Designing a minibinder for a Pedobacter GHKL domain protein

A tyrosine on one of the target's helices offers an aromatic ring and a hydroxyl group beside a stretch of leucines, with charged residues nearby. The target is a GHKL domain-containing protein from Pedobacter sp., and the binder is a 65-residue design that meets it with two helices. All structures and binding effects here are computed and would need experiments to confirm them.

Target sequence: MSISDHQKIPQLLLKLAELLRYSVYDATEVYVPLKSEMAYIQNYIDFEKIRIGDRLVLTEEIEEMLHPEIKIAPMLLIVFIENAFKHSRNTASPEIFVDIKLKVWGNSILFLVKNSFGIEKEENNMLAKSGGIGLTNVSKRLELLYPNGHELVVKSDERFYSVELRLNIK

Starting binder: SENAEEIAVLKKELRQEKKRVKELEKEFKEAKSDEEKIEKFEEMKEAILRSFNLQAEILDVKRNQ

This is the structural model for those sequences.
């Protein structure tokens, strides 16, 4: 991480806070444009790239031509991305792998995030607790807001953890 | 009715969470180190997620009338 990149951390955090503040205080709707969720995601990825530095091997396959009318409940996708970075960061591994895919087909979103993990150090319990709270929140909101319009599949093996979300919107 | 009472309770909880978010945002802006800012940002996100759950619960109660 360069010195100029390190000085960007407070600015990126402020930007993330501003994006979240709008969703909480200024919006009157339960749903936000997918474009807004993606803007938050991109800023968070930039933050993590600086924070993790050269250990990070990131693959992004995010559809760039998002239809402006698509709306989503706020902070659904980002929770899985945050968990992927948190789980992979707290390992002893020399490299951290994160793979993020997003595809939009009509009224369907297909989202995949996959992260590496390795032999745990003494803080494994803290990472699980942080991931659990976010997943509990998202699972509850998926059931309340998309009761017949989502499918969430979580898979893991010895080295990788993955989440696949299919979301039918509108 | 029972739905009106449930919505009123949820709205009170939502106001409390929004107040907590505002307090945490102030602490985040006042934090001096990057690590302290990150910690306060994470606390603020958790309060925001709780507020979104409350909003979803309110909508669900309204839809089931």
């Amino acid at each position: 991480m360069s010195i100029s990149d390190h000085q960007k951390i407070p600015q990126l955090l402020l930007k993330l806070a501003e994006l979240l503040r709008y969703s909480v205080y200024d919006a009157t709707e339960v749903y936000v444009p997918l474009k807004s969720e993606m803007a938050y995601i991109q800023n968070y990825i930039d933050f993590e790239k600086i924070r993790i530095g050269d250990r990070l091997v990131l693959t992004e396959e995010i559809e760039e031509m998002l239809h402006p009318e698509i709306k989503i409940a706020p902070m659904l996708l980002i929770v899985f991305i945050e968990n992927a970075f948190k789980h992979s960061r707290n390992t002893a591994s020399p490299e951290i792998f994160v793979d993020i895919k997003l595809k939009v087909w009509g009224n369907s979103i297909l989202f995949l995030v996959k992260n590496s993990f390795g032999i745990e150090k003494e803080e494994n319990n803290m990472l699980a607790k942080s991931g659990g709270i976010g997943l509990t929140n998202v699972s509850k909101r998926l059931e309340l807001l998309y009761p017949n319009g989502h499918e969430l599949v979580v898979k893991s093996d010895e080295r990788f953890y993955s989440v696949e979300l299919r979301l039918n919107i509108k | 009715s029972e739905n009106a009472e449930e919505i009123a309770v949820l709205k009170k909880e939502l106001r409390q969470e929004k107040k907590r978010v505002k307090e945490l945002e102030k602490e985040f802006k006042e934090a001096k180190s990057d690590e302290e800012k990150i910690e306060k940002f994470e606390e603020m996100k958790e309060a925001i997620l709780r507020s979104f759950n409350l909003q979803a619960e309110i909508l669900d109660v309204k839809r089931n009338q």

Every substitution is in the binder, and each design is compared with the parent sequence, the best one so far.

The first design combines Glu25Gln, Lys45Leu and Gln55Val. Glu25 pairs with target Arg21, Lys45 pairs with target Glu82 and lies against Leu20 and Met75, and Gln55 grazes target Val24 and Val30. Computed binding goes down. Both salt bridges disappear, Leu45 retains only target Glu82, and the first helix loses contacts with target Tyr25. Any of these losses could contribute.

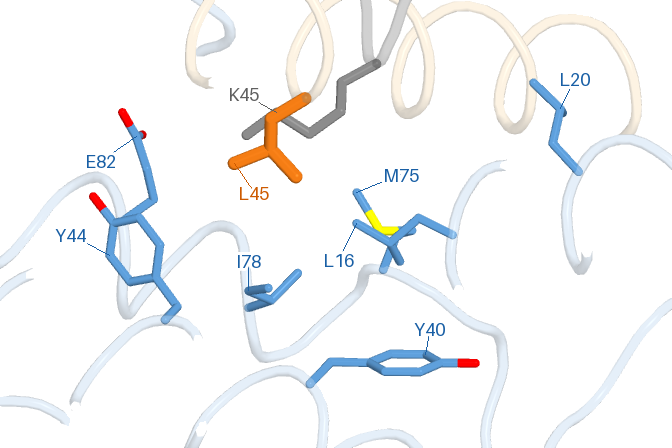
Lys45Leu near target Leu20, Met75 and Glu82, with the old side chain gray, the new one orange and target residues blue. Throughout, dashed lines are the polar contacts of just the one model drawn; the description keeps to bonds found in a majority of the models.

Ile48Leu, Ser51Ile and Phe52Ala change the second helix, where Ile48 touches target Leu20 and Val24, Ser51 skims Val24, and Phe52 spans Ser23, Val24, Pro74, Met75 and Arg141. This design outperforms in silico and becomes the parent sequence. Leu48 additionally reaches target Tyr25, Ile51 rests on Val24, and Ala52 keeps only Arg141. Removing the ring may let its hydrophobic neighbors sit better, though the three effects cannot be separated.

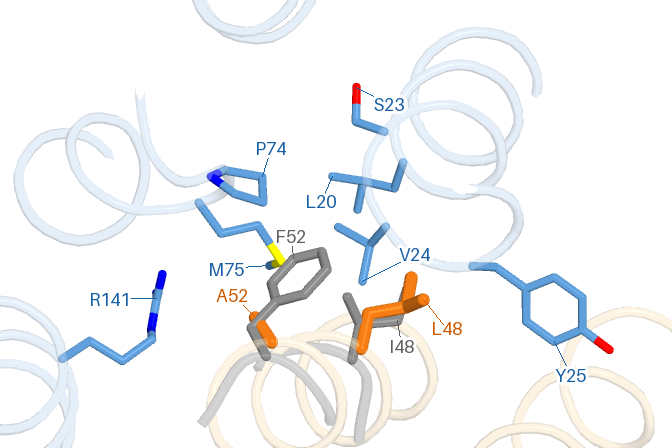
Phe52Ala and Ile48Leu near target Val24, Tyr25, Met75 and Arg141.

Next come Leu49Met, Ala56Val and Glu57Lys. Leu49 contacts target Met75 and Asn137, Ala56 sits against target Arg141, Leu144 and Leu145, and Glu57 pairs with target Lys140. The predicted effect is negative. Met49 loses Asn137, Val56 loses Arg141, and Lys57 has no stable partner. Crowding at 56 and the reversed charge are both plausible costs.

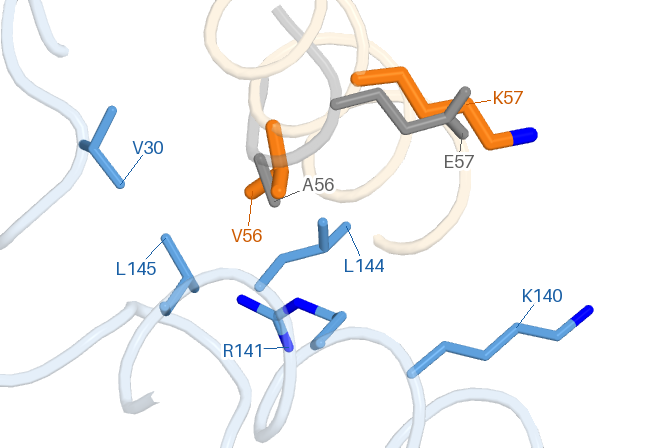
Ala56Val and Glu57Lys near target Lys140, Arg141 and Leu144.

Lys22Leu, Phe28Leu and Glu42Asp replace a lysine beside target Arg21 and Tyr25, a ring on target Leu13 and Leu14, and the partner of target Lys86. Computed binding is about the same, so the parent sequence stays. Leu22 keeps Tyr25, Leu28 keeps only Leu14, and Asp42 forms no salt bridge. That bridge seems dispensable, unless removing a positive charge near Arg21 compensates.

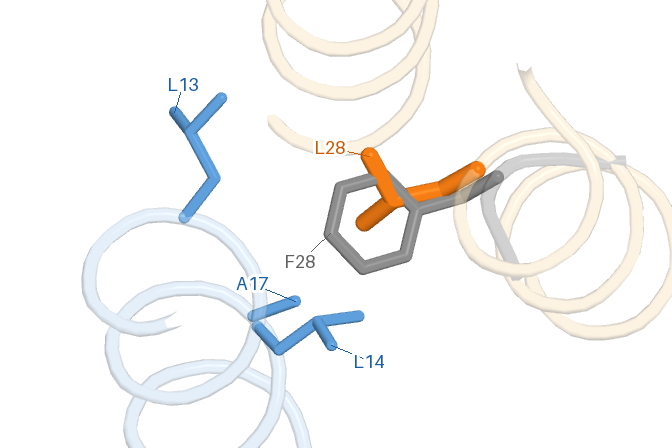
Phe28Leu beside target Leu13, Leu14 and Ala17.

Asp34Leu, Phe41Val and Ala56Met follow. Asp34 touches target Ile9 and Pro10, Phe41 covers target Leu13, Leu16, Ala17, Leu20 and Tyr40, and Ala56 faces target Arg141, Leu144 and Leu145. The set is predicted to impair binding severely. Leu34 loses Pro10, Met56 trades Arg141 for target Val30, and Val41 reaches only Leu13, probably leaving a broad hydrophobic patch poorly filled.

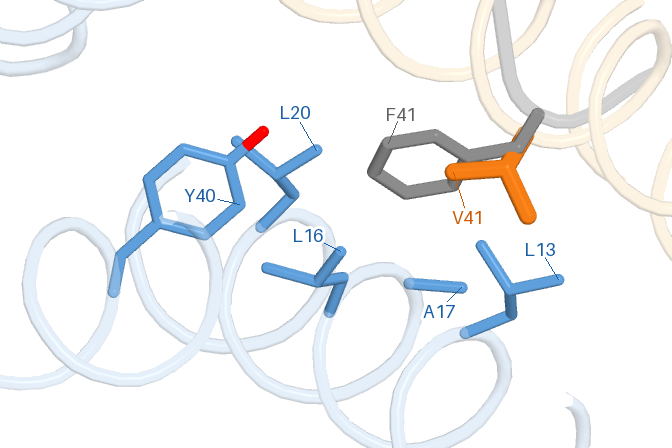
Phe41Val among target Leu13, Leu16, Leu20 and Tyr40.

Lys22Glu, Glu25Lys and Arg63Glu reverse three charges. Lys22 and Glu25 both lie by target Arg21, while Arg63 hydrogen-bonds to the backbone of target Leu144. The design underperforms in silico. Glu22 takes over the Arg21 salt bridge, but Lys25 puts a positive charge beside it and Glu63 loses the backbone bond, so the new pairing may be outweighed.

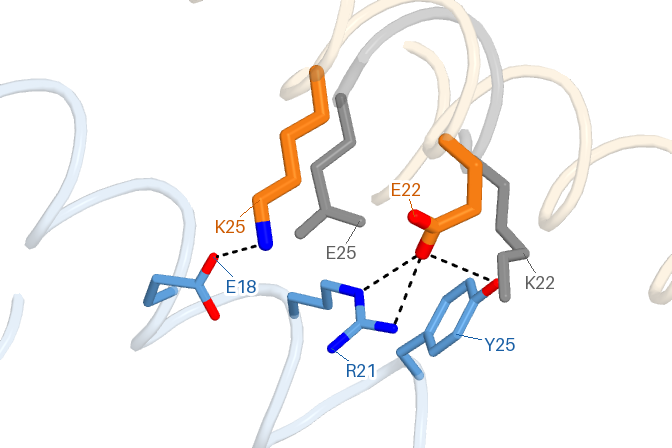
Lys22Glu and Glu25Lys near target Glu18, Arg21 and Tyr25.

Glu25Gln, Lys37Gln and Ile38Phe alter residues touching, respectively, target Arg21, target Pro10, and target Leu13 and Phe47. The predicted effect is neutral. Gln25 hydrogen-bonds to Arg21, Gln37 bonds to the Pro10 backbone, and Phe38 adds target Arg51, while binder Asp34 loses its contacts. Position 25 apparently can do without a charge.

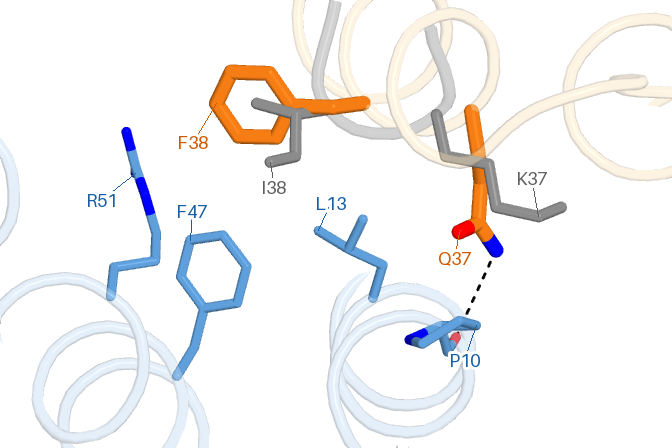
Ile38Phe and Lys37Gln near target Pro10, Leu13, Phe47 and Arg51.

With Val21Leu, Phe28Met and Leu49Val, the residues replaced lie on target Tyr25, on target Leu13 and Leu14, and on target Met75 and Asn137. These substitutions are expected to hurt binding. Leu21 and Met28 keep the same partners, but Val49 loses Met75, and binder Leu45's future partners are not considered further than this: Lys45 loses target Leu20, and Leu48 loses target Tyr25. Thinner packing along the second helix may be responsible.

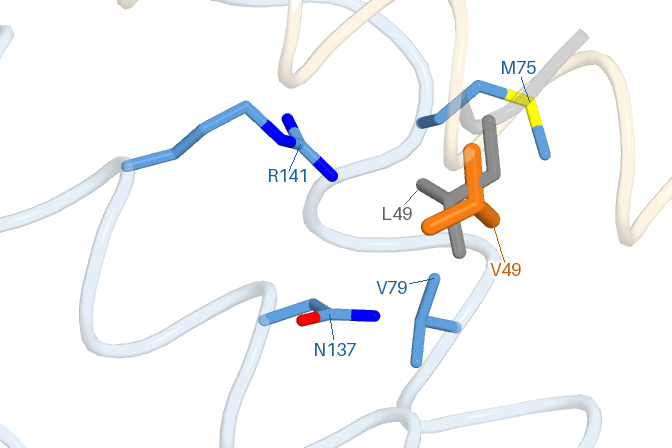
Leu49Val near target Met75, Val79 and Asn137.

Another design carries Lys22Met, Ala52Gly and Asp60Lys. Lys22 touches target Tyr25, Ala52 target Arg141, and Asp60 target Leu144. Computed binding drops sharply. Met22 and Lys60 only graze their partners, and Gly52 makes a backbone hydrogen bond to Arg141. Glycine removes a packing methyl group and tends to loosen helices, which could add to the loss.

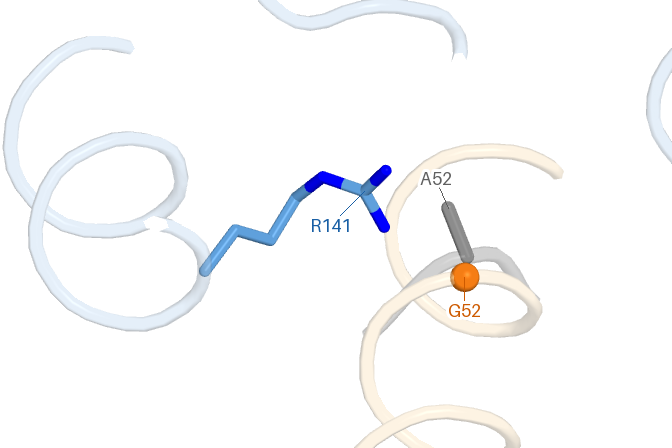
Ala52Gly beside target Arg141.

Glu42Gly, Leu48Ala and Ala52Lys act on the salt bridge to target Lys86, the packing against target Leu20, Val24 and Tyr25, and the contact with target Arg141. The predicted effect is strongly negative. Gly42 has no partner, Ala48 shifts to target Ser23 and Met75, and Lys52 spreads across target Ala27, Pro74, Met75 and Arg141. The binder's first helix loses contacts with Tyr25, suggesting that the long lysine and shortened residue 48 disturb the fit.

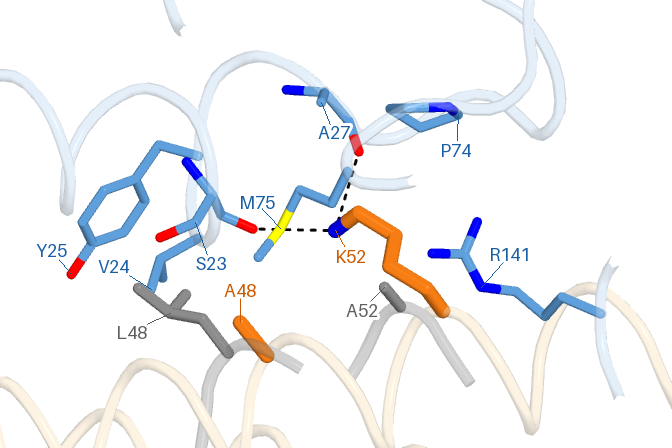
Ala52Lys and Leu48Ala near target Ser23, Val24, Met75 and Arg141.

Val21Leu and Phe28Leu are now joined by Asn53Asp. Val21 rests on target Tyr25, Phe28 on target Leu13 and Leu14, and Asn53 hydrogen-bonds to target Arg141. In silico, the design underperforms. Asp53 gains a salt bridge to Arg141, but Leu28 loses Leu13. Both designs containing Leu21 also lose the contact between binder Leu48 and Tyr25, hinting that the larger side chain interferes.

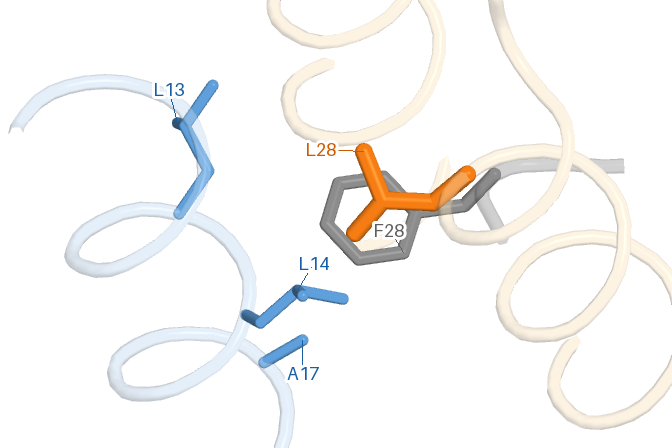
Phe28Leu near target Leu13, Leu14 and Ala17.

Lys37Arg, Ile38Thr and Arg63Lys change contacts with target Pro10, with target Leu13 and Phe47, and with the target Leu144 backbone. Computed binding barely moves. Arg37 adds Leu13, Thr38 only brushes its neighbors, and Lys63 has no lasting contact. Either these positions are forgiving or the arginine makes up the difference.

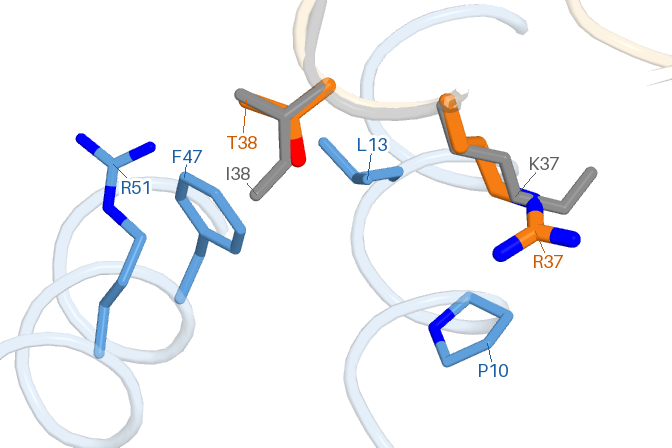
Ile38Thr and Lys37Arg near target Pro10, Leu13 and Phe47.

Glu25Gly, Ile38Leu and Leu48Ile come next. Glu25 pairs with target Arg21, Ile38 touches target Leu13 and Phe47, and Leu48 covers target Leu20, Val24 and Tyr25. They are expected to hurt binding badly. Gly25 loses the bridge, Leu38 trades Leu13 for target Leu16, and Ile48 moves to target Ser23, Ala27 and Met75. Isoleucine does reach Leu20 and Val24 in the starting binder, so this displacement probably depends on the accompanying residues.

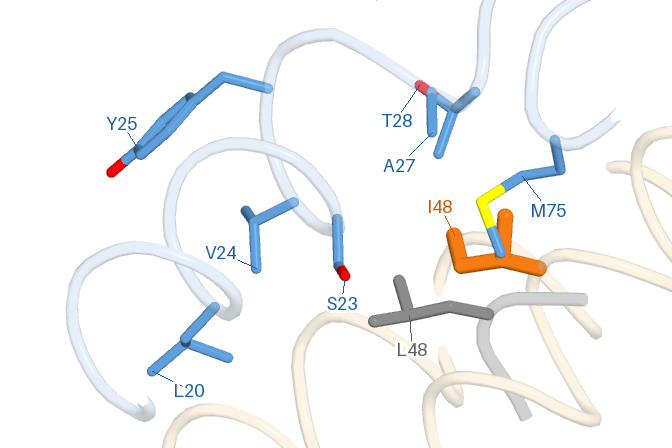
Leu48Ile near target Leu20, Ser23, Val24 and Met75.

Lys18Arg, Ile51Ala and Ala52Pro replace residues touching target Tyr25, Val24 and Arg141, respectively. Computed binding falls. The binder shifts, with Arg18 bonding to the backbone of target Thr28, Ala51 losing contact, and Pro52 staying on Arg141. Proline may distort the helix just where the smaller residue 51 gives up packing.

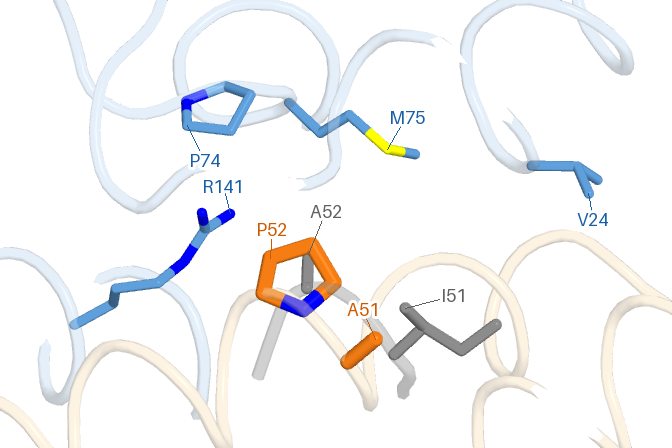
Ala52Pro and Ile51Ala near target Val24, Met75 and Arg141.

Phe28Tyr, Ala56Arg and Asp60Glu enlarge three side chains. Phe28 lies on target Leu13 and Leu14, Ala56 on target Arg141, Leu144 and Leu145, and Asp60 on Leu144. The predicted effect is large and negative. No reliable bound arrangement emerges, so contacts cannot explain it, although an arginine near target Arg141 could suffer both crowding and repulsion.

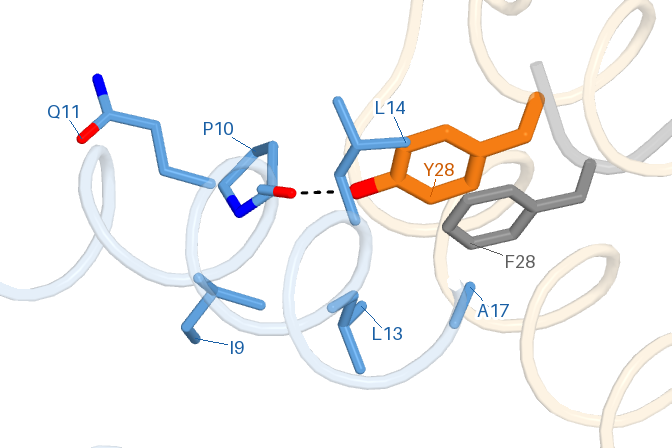
Phe28Tyr near target Pro10, Leu13 and Leu14.

Phe28Ile, Ile38Val and Arg63Met alter two residues that share target Leu13 and one that bonds to the target Leu144 backbone. The combination is predicted to impair binding. The binder docks differently, with Ile28 unengaged, Val38 on target Leu12, and Met63 on target Val30. Shrinking both neighbors of Leu13 may unseat that end.

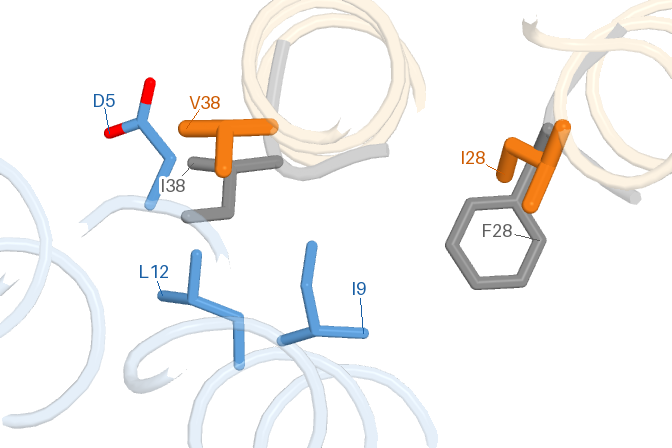
Ile38Val and Phe28Ile near target Asp5, Ile9 and Leu12, with the old binder overlaid on the new pose.

In the design with Ile38Tyr, Phe41Met and Leu49Asp, the outgoing residues touch target Leu13 and Phe47, the target patch from Leu13 to Leu20 plus Tyr40, and target Met75 and Asn137. Computed binding goes down. Tyr38 keeps both partners, Met41 loses Leu20 and Tyr40, and Asp49 gives up Met75 while bonding to Asn137 and target Arg141. The polar gains apparently do not repay the lost hydrophobic packing.

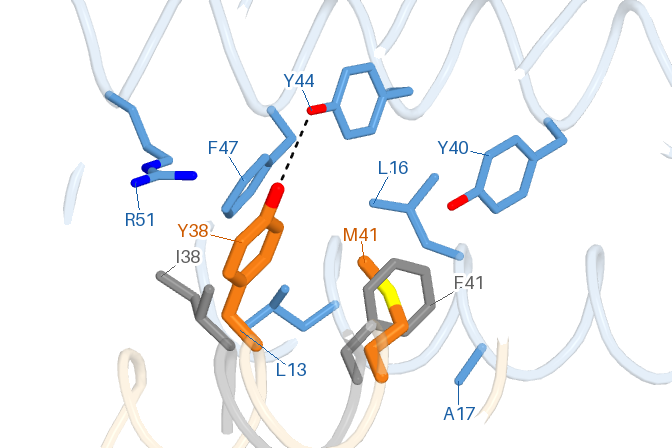
Phe41Met and Ile38Tyr near target Leu13, Leu16, Tyr40 and Phe47.

Glu25Ser, Phe41Tyr and Glu42Asn replace the partners of target Arg21 and Lys86 and the ring that covers target Leu13, Leu16, Ala17, Leu20 and Tyr40. The design performs like the parent sequence in silico. Ser25 and Asn42 make no stable contacts, while Tyr41 keeps Leu13 and Leu16 and hydrogen-bonds to Tyr40. An aromatic ring at 41 seems to matter more than either salt bridge.

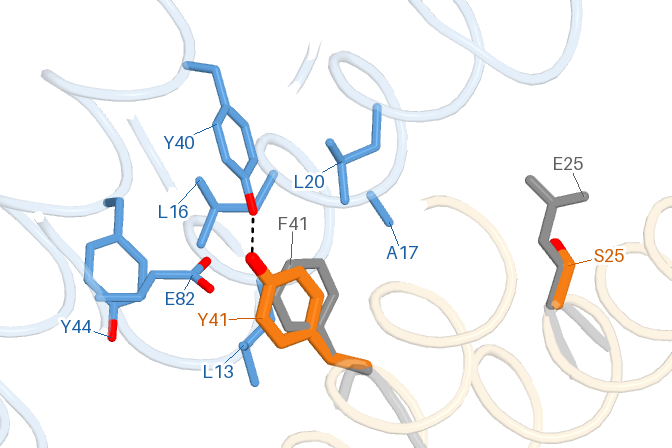
Phe41Tyr and Glu25Ser, shown with target Leu13, Leu16, Leu20 and Tyr40.

Lys45Leu, Leu49Ile and Asn53Asp run along the second helix. Lys45 touches target Leu20 and pairs with Glu82, Leu49 touches target Met75 and Asn137, and Asn53 bonds to target Arg141. The set is predicted to improve binding and is carried forward. Leu45 keeps Leu20 and Glu82 without the salt bridge, Ile49 moves onto target Val79, and Asp53 pairs with Arg141. Hydrophobic packing beside a matched charge may suit this surface. Leu45 and Asp53 each appear earlier in designs that underperform, so neither can be credited alone.

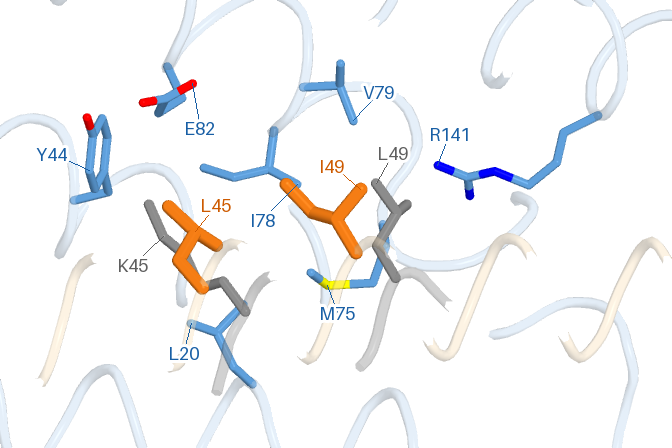
Lys45Leu and Leu49Ile near target Leu20, Met75, Val79 and Glu82.

This last design is the best overall, carrying Lys45Leu, Ile48Leu, Leu49Ile, Ser51Ile, Phe52Ala and Asn53Asp. Its interface is confidently modelled, and its predicted binding is far better than that of the starting binder.

Final binder: SENAEEIAVLKKELRQEKKRVKELEKEFKEAKSDEEKIEKFEEMLEALIRIADLQAEILDVKRNQ

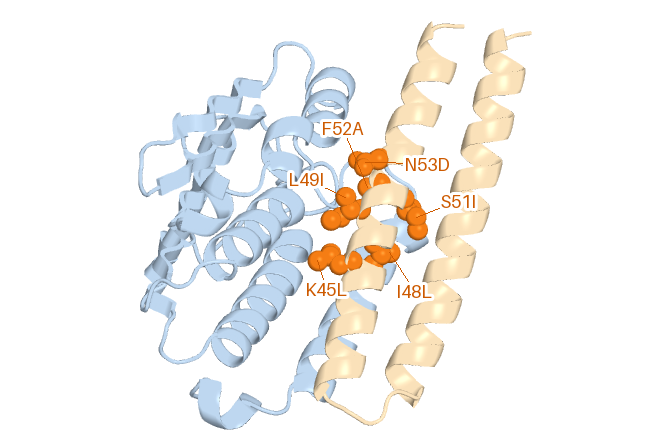
The final complex, with the target pale blue, the binder pale orange and side chains that differ from the start as orange spheres.

The predictions favor a hydrophobic strip along the binder's second helix: an aromatic ring at 41 over target Leu13 and Leu16, leucines at 45 and 48 on target Leu20, and isoleucines at 49 and 51 against target Val79 and Val24, respectively. They favor small alanines at 52 and 56, followed or flanked by a partner for target Arg141 such as Asp53. On the first helix, they favor keeping Val21 against target Tyr25 and Phe28 on target Leu13 and Leu14. The salt bridges from binder positions 25 and 42 appear optional. Because substitutions come in groups, the cautions are inferences, but the predictions argue against glycine or proline in the interface helices, bulky residues at 52 or 56, a nonaromatic residue at 41, and trading hydrophobic packing at 49 for polar contacts.